Designing an antibody against the ribonuclease P protein component

An arginine on one of the target's helices sits between two acidic residues of the starting antibody, one from each chain. The target is the ribonuclease P protein component from Bacteria candidate phyla, possibly a single domain of it. All structures and binding effects described here are predicted by computation, not measured in a laboratory.

Target sequence: MLARQYRLKSSRDISRVFRTGRFGRSDSLLVKAAPNHLAYSRAVVVVSKKVDKRAVVRNRNRRRLVAELNKRWQTVRPGYDIVITVRADLAETDLAELQQQLSRSLAKAQVIAED

Starting antibody Fv: VH: EVQLQQSGPELVKPGASVKMSCKASGYTFTNYSTHWVKQKPGQGLEWIGYIAMYFDETKYNEKFKGKATLTSDKSSSTAYMELSSLTSEDSAVYYCARGDGMGYWGQGTLVTVSA VL: DIVMTQSPATLSVTPGDRVSLSCRASQSVKSFLHWYRQKSHESPRLLIKYATQLHSGIPSRFSGSGSGSDFTLSINSVEPEDVGVYYCQNDWDDPYTFGSGTKLEIK

Predicted structure:
Amino acid sequence: MLARQYRLKSSRDISRVFRTGRFGRSDSLLVKAAPNHLAYSRAVVVVSKKVDKRAVVRNRNRRRLVAELNKRWQTVRPGYDIVITVRADLAETDLAELQQQLSRSLAKAQVIAED
Amino acid sequence: EVQLQQSGPELVKPGASVKMSCKASGYTFTNYSTHWVKQKPGQGLEWIGYIAMYFDETKYNEKFKGKATLTSDKSSSTAYMELSSLTSEDSAVYYCARGDGMGYWGQGTLVTVSA
Amino acid sequence: DIVMTQSPATLSVTPGDRVSLSCRASQSVKSFLHWYRQKSHESPRLLIKYATQLHSGIPSRFSGSGSGSDFTLSINSVEPEDVGVYYCQNDWDDPYTFGSGTKLEIK
């Protein structure tokens, strides 16, 4: 979904974002973001085990969010490592609402490029 | 259908406390924050705070810290607000609303503080 | 706290008029601005979310514009049922303050 260079993978980098990042939230999403000093941003979607203990459910939520993030990647400000935590099962959430929660949390974390 | 059903009107004496409820139906209660709003008779709207059940997080307008306490019961899909040390300034209608662009509101709970 | 200033305080109009209600924030709220109408003895009703997005079930005569600190709610042909108080709300930074309201009356 996201191109490989835009994927945040290192647990060390993810931990740094959680520890030092600024945040933005919506009802069901928490975004944390920290500068990475690269020419581009990287992101990861994490689904809390509190959502569901079954990996198939968590992976469905993750894939749905990654798809929406990929569609709007051009609006994301470069130079940030971004961790998006899903805190609720969004499988039945209307697409427009999912998009709005993603937009809200990214904007509140100040990682949306201005027009 | 999304509904927020609030508890009935309260007539209380100064110095007492009152606890009101907001029961959610037609949506997954824990996926959304619940906001509370005060409206004194003939006056505007005043944001009190929210409770975000999935994050176990409450936020208060500083004006209402120590006056209002927000709690919830996930098993009954009910949010609660308790007002303490009541004075005539607390006489108002209190609304609950589902968060993030409050599209759904309860019908309001009238609190009248009378000696 | 972000202060939301609405004008005018009261607006008296004739059915069919086009009206515009102003909301100014004391600092930028980006596009995180919502508009509500409250009819007498009713709960507030969301009309416009995120400055410009018409909420589901709201008639198309309502529209919103603006960003940053200056916002406008427009009604392109006022109907008698539009009587009420209109509130804007900051949703950018807590406390999520409301404006003082604009009362819309029909002559």
């Amino acid at each position: 979904m996201l191109a490989r260079q835009y994927r945040l993978k290192s647990s060390r980098d993810i931990s740094r974002v959680f520890r030092t990042g600024r945040f933005g939230r919506s009802d069901s999403l928490l975004v944390k973001a920290a500068p990475n000093h690269l020419a581009y941003s990287r992101a990861v979607v994490v689904v809390s085990k509190k959502v569901d203990k079954r990996a198939v459910v968590r992976n469905r939520n993750r894939r749905r969010l990654v798809a929406e993030l990929n569609k709007r990647w051009q609006t994301v400000r470069p130079g940030y490592d971004i961790v998006i935590t899903v805190r609720a099962d969004l499988a039945e959430t209307d697409l427009a609402e999912l998009q709005q929660q993603l937009s809200r949390s990214l904007a509140k974390a100040q990682v949306i490029a201005e027009d | 259908e999304v509904q927020l059903q609030q508890s009935g009107p309260e007539l209380v004496k100064p110095g007492a406390s009152v606890k009101m409820s907001c029961k959610a139906s037609g949506y997954t209660f824990t996926n959304y924050s619940t906001h509370w709003v005060k409206q004194k008779p003939g006056q505007g709207l005043e944001w009190i705070g929210y409770i975000a059940m999935y994050f176990d997080e409450t936020k208060y307008n500083e004006k209402f810290k120590g006056k209002a306490t927000l709690t919830s019961d996930k098993s009954s899909s009910t949010a609660y607000m308790e007002l303490s040390s009541l004075t005539s300034e607390d006489s108002a209608v209190y609304y609950c609303a589902r968060g993030d662009g409050m599209g759904y509101w309860g019908q309001g709970t009238l609190v009248t503080v009378s000696a | 706290d972000i202060v939301m200033t609405q004008s005018p305080a009261t607006l008296s109009v004739t059915p069919g008029d086009r009206v515009s209600l102003s909301c100014r924030a004391s600092q930028s709220v980006k596009s995180f601005l919502h508009w509500y109408r409250q009819k007498s003895h009713e709960s507030p009703r969301l009309l416009i979310k995120y400055a410009t997005q018409l909420h589901s079930g709201i008639p198309s005569r309502f529209s919103g514009s603006g960003s940053g600190s200056d916002f406008t709610l427009s009604i392109n042909s006022v109907e008698p049922e539009d009587v009420g108080v209109y509130y804007c709300q900051n949703d950018w930074d807590d406390p999520y303050t409301f404006g003082s309201g604009t009362k819309l009356e029909i002559k």

H: and L: mark the antibody's heavy and light chains, and target residues have no prefix. Numbering is sequential along each chain, so the arginine is R104 and its partners are H:D100 and L:D91. Each candidate adds one mutation to the working design, the best so far, and is compared with it. A mutation carries forward only where stated.

1. Problem: What does L:Y50N do in CDR-L2? Solution: It brings a large predicted loss. The tyrosine rests against Q100 on the target's helix, whereas the asparagine candidate cannot be placed reliably on the target. The smaller side chain may offer too little surface.

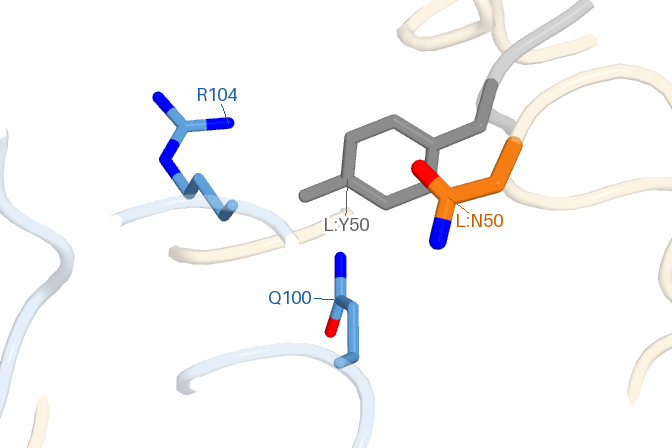
L:Y50N near target Q100 and R104, with the old side chain gray, the new one orange and target residues blue. Here and below, any dashes link polar atoms that lie close in one sampled model; a bond that most other predictions lack is treated as absent in the text.

2. Problem: How does H:Y50L fare in CDR-H2? Solution: It is expected to hurt badly. Tyrosine lies against R25, on a target strand, but leucine makes no lasting contact. H:N31 also loses its hydrogen bond to the D89 backbone, while L:K30 adds packing with E114. A branched hydrocarbon may be a poor neighbor for this arginine.

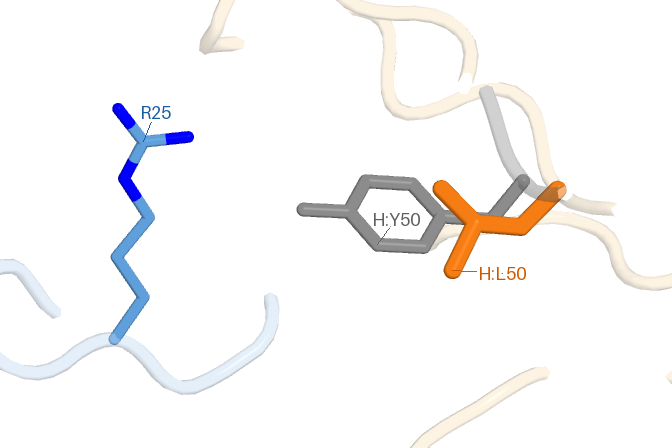
H:Y50L beside target R25.

3. Problem: What follows from L:Y96L in CDR-L3? Solution: The predicted loss is large. The tyrosine only grazes R104 and K108, yet leucine leaves the binding arrangement uncertain. Such light contacts do not explain the result.

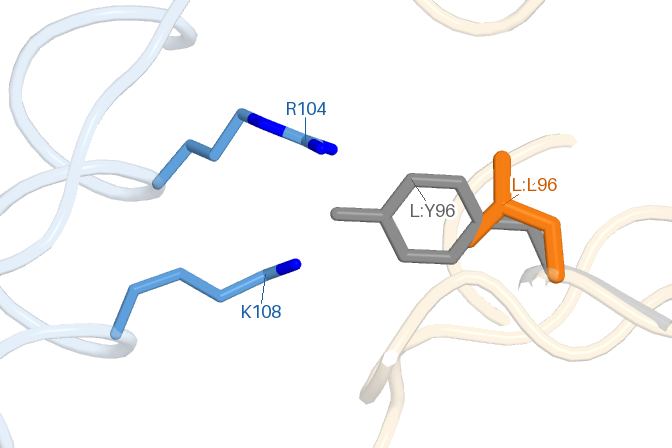
L:Y96L laid onto the earlier design's pose, with target R104 and K108.

4. Problem: What is the effect of L:F32E in CDR-L1? Solution: Glutamate is expected to hurt severely. The phenylalanine covers R104, A107 and K108, and no dependable complex emerges without it. Although two of these residues are positive, the patch seems to favor a broad nonpolar face over an opposite charge.

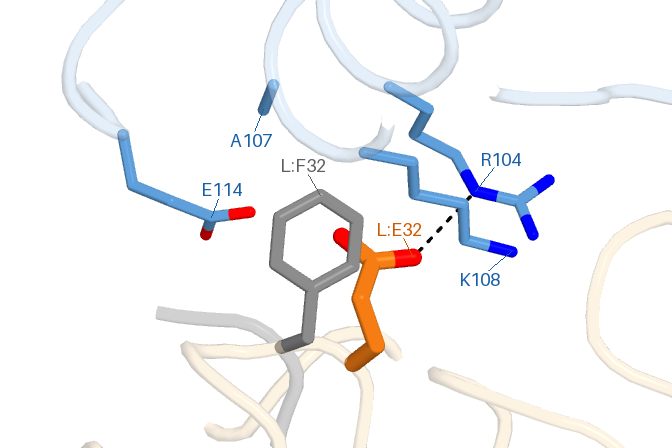
L:F32E with target R104, A107, K108 and E114.

5. Problem: How does H:Y50M compare in CDR-H2? Solution: It gives a predicted loss, milder than with leucine. Methionine also fails to keep tyrosine's contact with R25, so a flexible nonpolar chain appears an inadequate substitute.

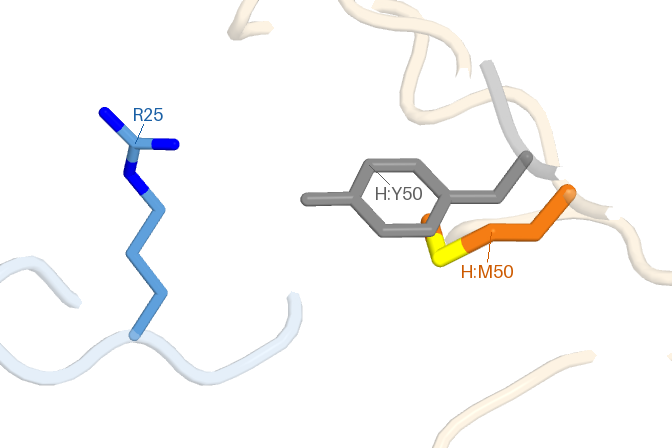
H:Y50M beside target R25.

6. Problem: What happens with H:E57M in CDR-H2? Solution: A large predicted loss follows. Glutamate forms a salt bridge with R25, which neutral methionine cannot do, and the candidate has no trustworthy placement. The charge pair probably helps anchor this loop.

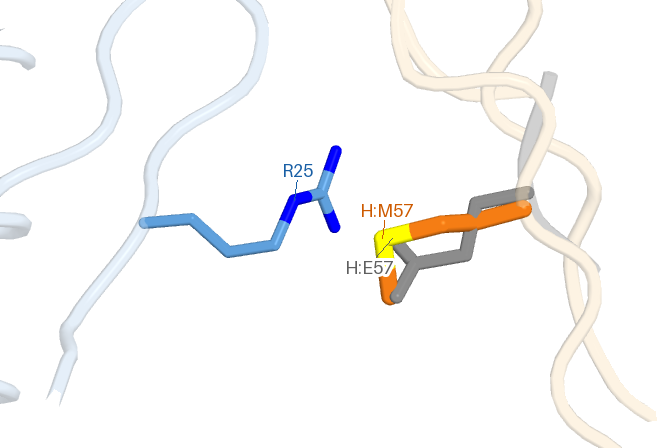
H:E57M laid onto the earlier design's pose, with target R25.

7. Problem: What does H:Y32N do in CDR-H1? Solution: Predicted binding is about unchanged, and the working design stays. Asparagine nestles against D27 in a target loop, as tyrosine does, suggesting that this contact needs no ring.

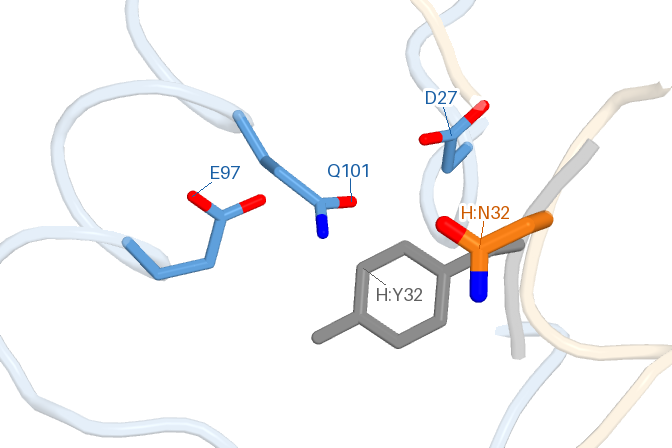
H:Y32N with target D27, E97 and Q101.

8. Problem: How does L:Y50H fare in CDR-L2? Solution: Histidine is expected to hurt greatly. Tyrosine's fit against Q100 again gives way to an uncertain complex. Since asparagine behaves similarly, the position may need tyrosine's size and reach.

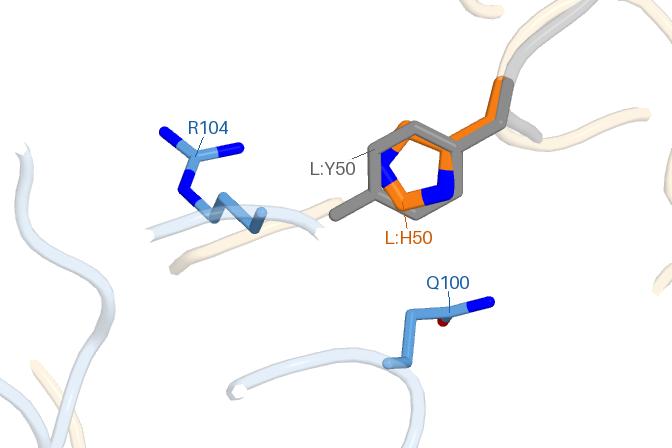
L:Y50H laid onto the earlier design's pose, with target Q100 and R104.

9. Problem: What comes of H:Y50F in CDR-H2? Solution: The result is a predicted loss. Phenylalanine keeps the ring but loses steady contact with R25, though H:F55 now touches D27. Only the hydroxyl is removed, which suggests that this polar group matters.

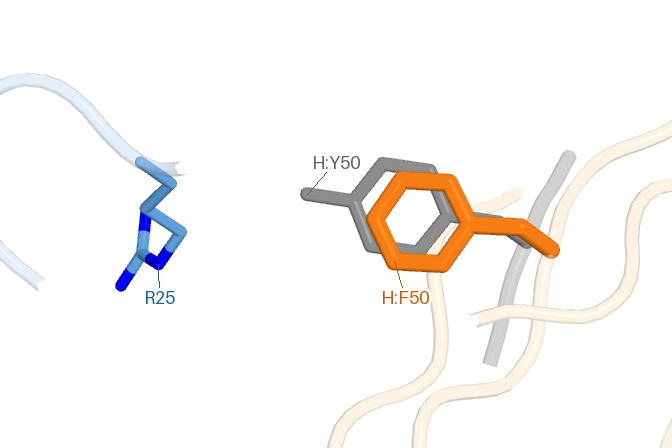
H:Y50F beside target R25.

10. Problem: What is the effect of H:Y32R in CDR-H1? Solution: It is expected to hurt. Arginine abandons tyrosine's contact with D27 and merely brushes E92 and T93. The backbone hydrogen bonds from H:N31 to S28 and H:S33 to D27 disappear, as does L:F32's contact with K108. New light-chain contacts, including an L:D93 salt bridge to K108, apparently cannot compensate. Unlike asparagine, the long side chain may unseat the loop.

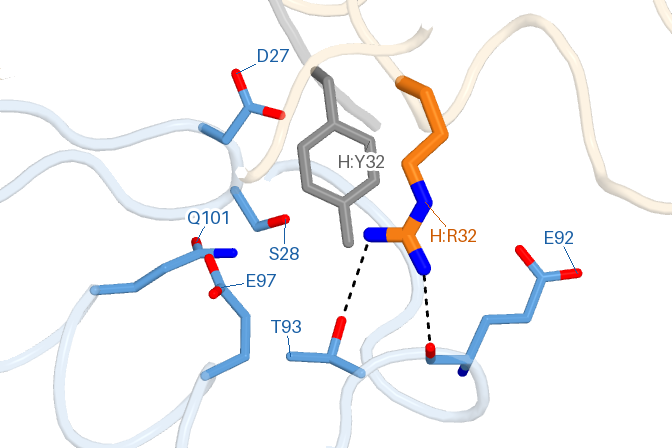
H:Y32R with target D27, S28, E92, T93, E97 and Q101.

11. Problem: How does L:D91E compare in CDR-L3? Solution: It causes a large predicted loss. Aspartate makes a salt bridge with R104 and a backbone hydrogen bond to K108, while glutamate yields no reliable complex. The charge is the same, so the extra length probably spoils a close fit.

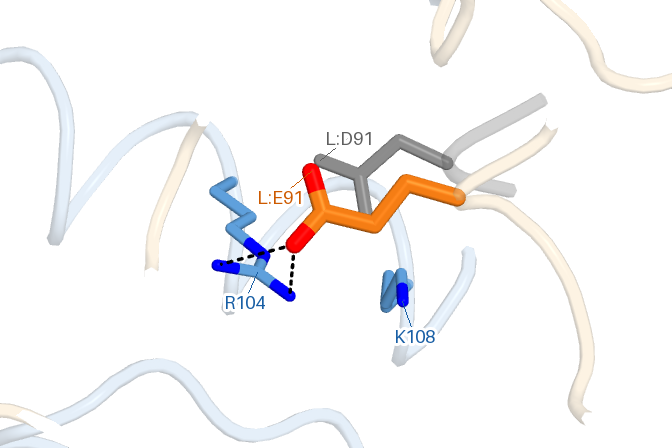
L:D91E with target R104 and K108.

12. Problem: What happens with H:D100T in CDR-H3? Solution: Threonine is expected to hurt. Aspartate touches S26, hydrogen-bonds to the D27 backbone and pairs with R104, whereas threonine only skims D27 and E97. The antibody shifts, gaining light-chain contacts but losing several CDR-H1 contacts with D27 and S28. Aspartate's bonds seem to outweigh any repulsion from nearby D27.

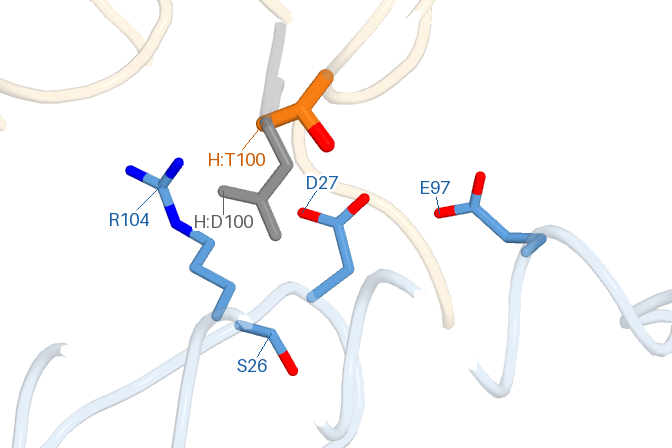
H:D100T with target S26, D27, E97 and R104.

13. Problem: What does L:K30Y do in CDR-L1? Solution: The predicted loss is severe. Lysine forms a salt bridge with E114 near the target's C-terminus, and the tyrosine candidate cannot be positioned with confidence. Either the missing charge or the added bulk could be responsible.

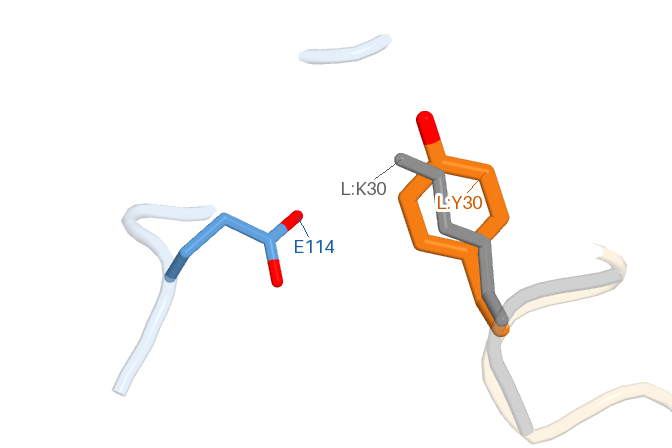
L:K30Y laid onto the earlier design's pose, with target E114.

14. Problem: How does H:Y54L fare in CDR-H2? Solution: It brings a predicted gain and enters the working design. Leucine keeps tyrosine's contacts with R87 and A88, reaches S28 and adds a backbone hydrogen bond to R87, although H:N31 loses its bond to D89. The smaller side chain may let the backbone settle closer to these target loops.

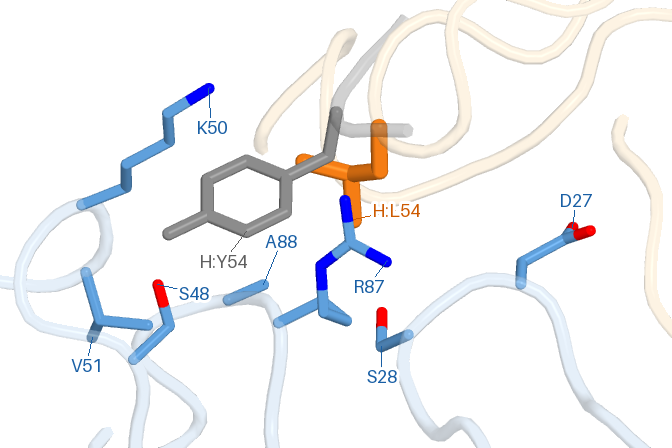
H:Y54L with target D27, S28, S48, K50, V51, R87 and A88.

15. Problem: What follows from H:G101E in CDR-H3? Solution: It is expected to help, and joins H:Y54L in the working design. Glycine scarcely meets R104, and glutamate's only notable interaction is a like-charge approach to D27, which does not explain the gain. The benefit may be indirect: H:F55 gains contact with S28 and L29, and H:Y50 settles against R25, while H:D100 leaves S26.

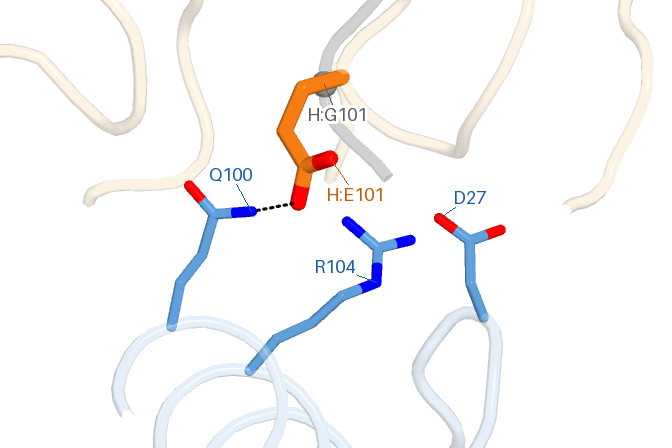
H:G101E with target D27, Q100 and R104.

16. Problem: What is the effect of L:D93L in CDR-L3? Solution: Predicted binding stays much the same, and the mutation is not kept. Aspartate only grazes K108 and leucine has no regular partner, so the position seems peripheral.

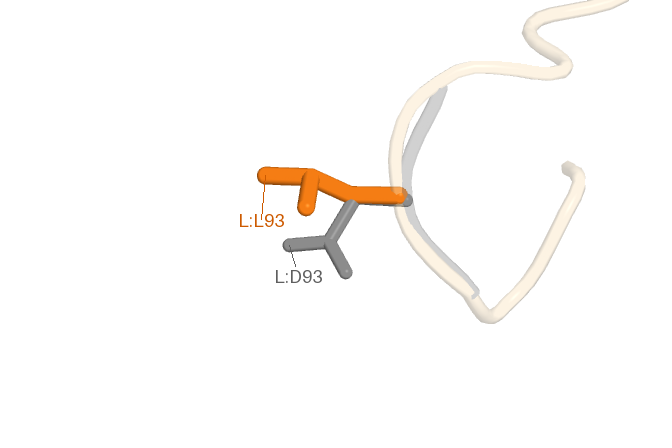
L:D93L, with no target residue close enough to be drawn.

17. Problem: How does H:Y50Q compare in CDR-H2? Solution: It makes little predicted difference and is not adopted. Tyrosine now both touches and hydrogen-bonds to R25, while glutamine holds no steady contact. H:D100 also loses a salt bridge to R25 and regains S26. These contacts do not explain the tolerance. Polarity may suit the position, but the nonpolar replacements were tried on an earlier working design, so the comparison is imperfect.

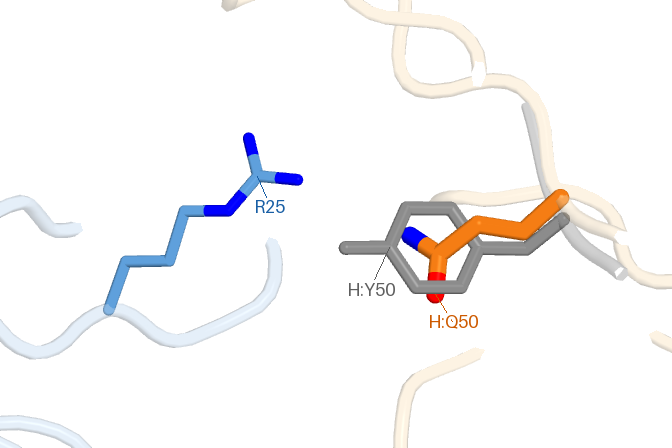
H:Y50Q beside target R25.

The best design overall carries H:Y54L and H:G101E. It shows a large predicted gain over the start, and its interface is modelled with confidence.

Final antibody Fv: VH: EVQLQQSGPELVKPGASVKMSCKASGYTFTNYSTHWVKQKPGQGLEWIGYIAMLFDETKYNEKFKGKATLTSDKSSSTAYMELSSLTSEDSAVYYCARGDEMGYWGQGTLVTVSA VL: DIVMTQSPATLSVTPGDRVSLSCRASQSVKSFLHWYRQKSHESPRLLIKYATQLHSGIPSRFSGSGSGSDFTLSINSVEPEDVGVYYCQNDWDDPYTFGSGTKLEIK

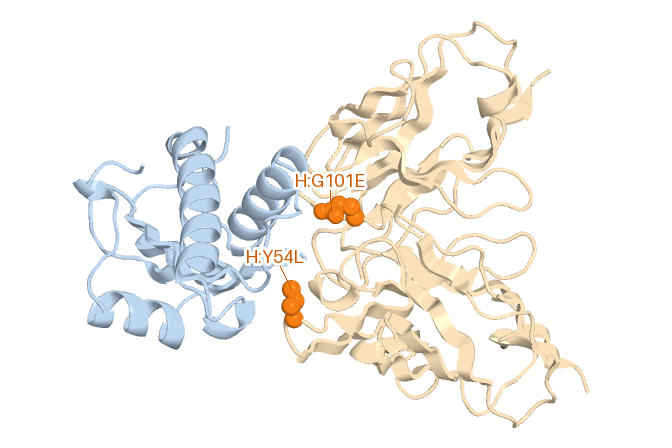
The final complex, with the target pale blue, the antibody pale orange and the side chains that differ from the start as orange spheres.

Along the target's helix, the predictions favor aromatic faces and precisely placed acids. L:F32 covers R104, A107 and K108, L:Y50 meets Q100, and the short aspartates L:D91 and H:D100 pair with R104. L:W92 also lies against A107 and K108, though it is never varied.

Around R25, they favor an acid at H:E57 and a polar side chain at H:Y50, where tyrosine makes the contact and glutamine is tolerated. The loops bearing D27, S28 and R87 appear to want backbone hydrogen bonds and close packing, with tyrosine or asparagine at H:32, leucine at H:54 and the untested phenylalanine at H:55. Glutamate is favored over glycine at H:101, for uncertain reasons.

The predictions argue against shrinking the light-chain aromatics, even the lightly engaged L:Y96, and against lengthening L:D91 or neutralizing H:E57 or H:D100. They also disfavor nonpolar residues at H:50 and tyrosine in place of L:K30, although that lysine's salt bridge is absent from the final model. An opposite charge alone is not enough, as L:F32E and H:Y32R suggest: the side chain must also fit.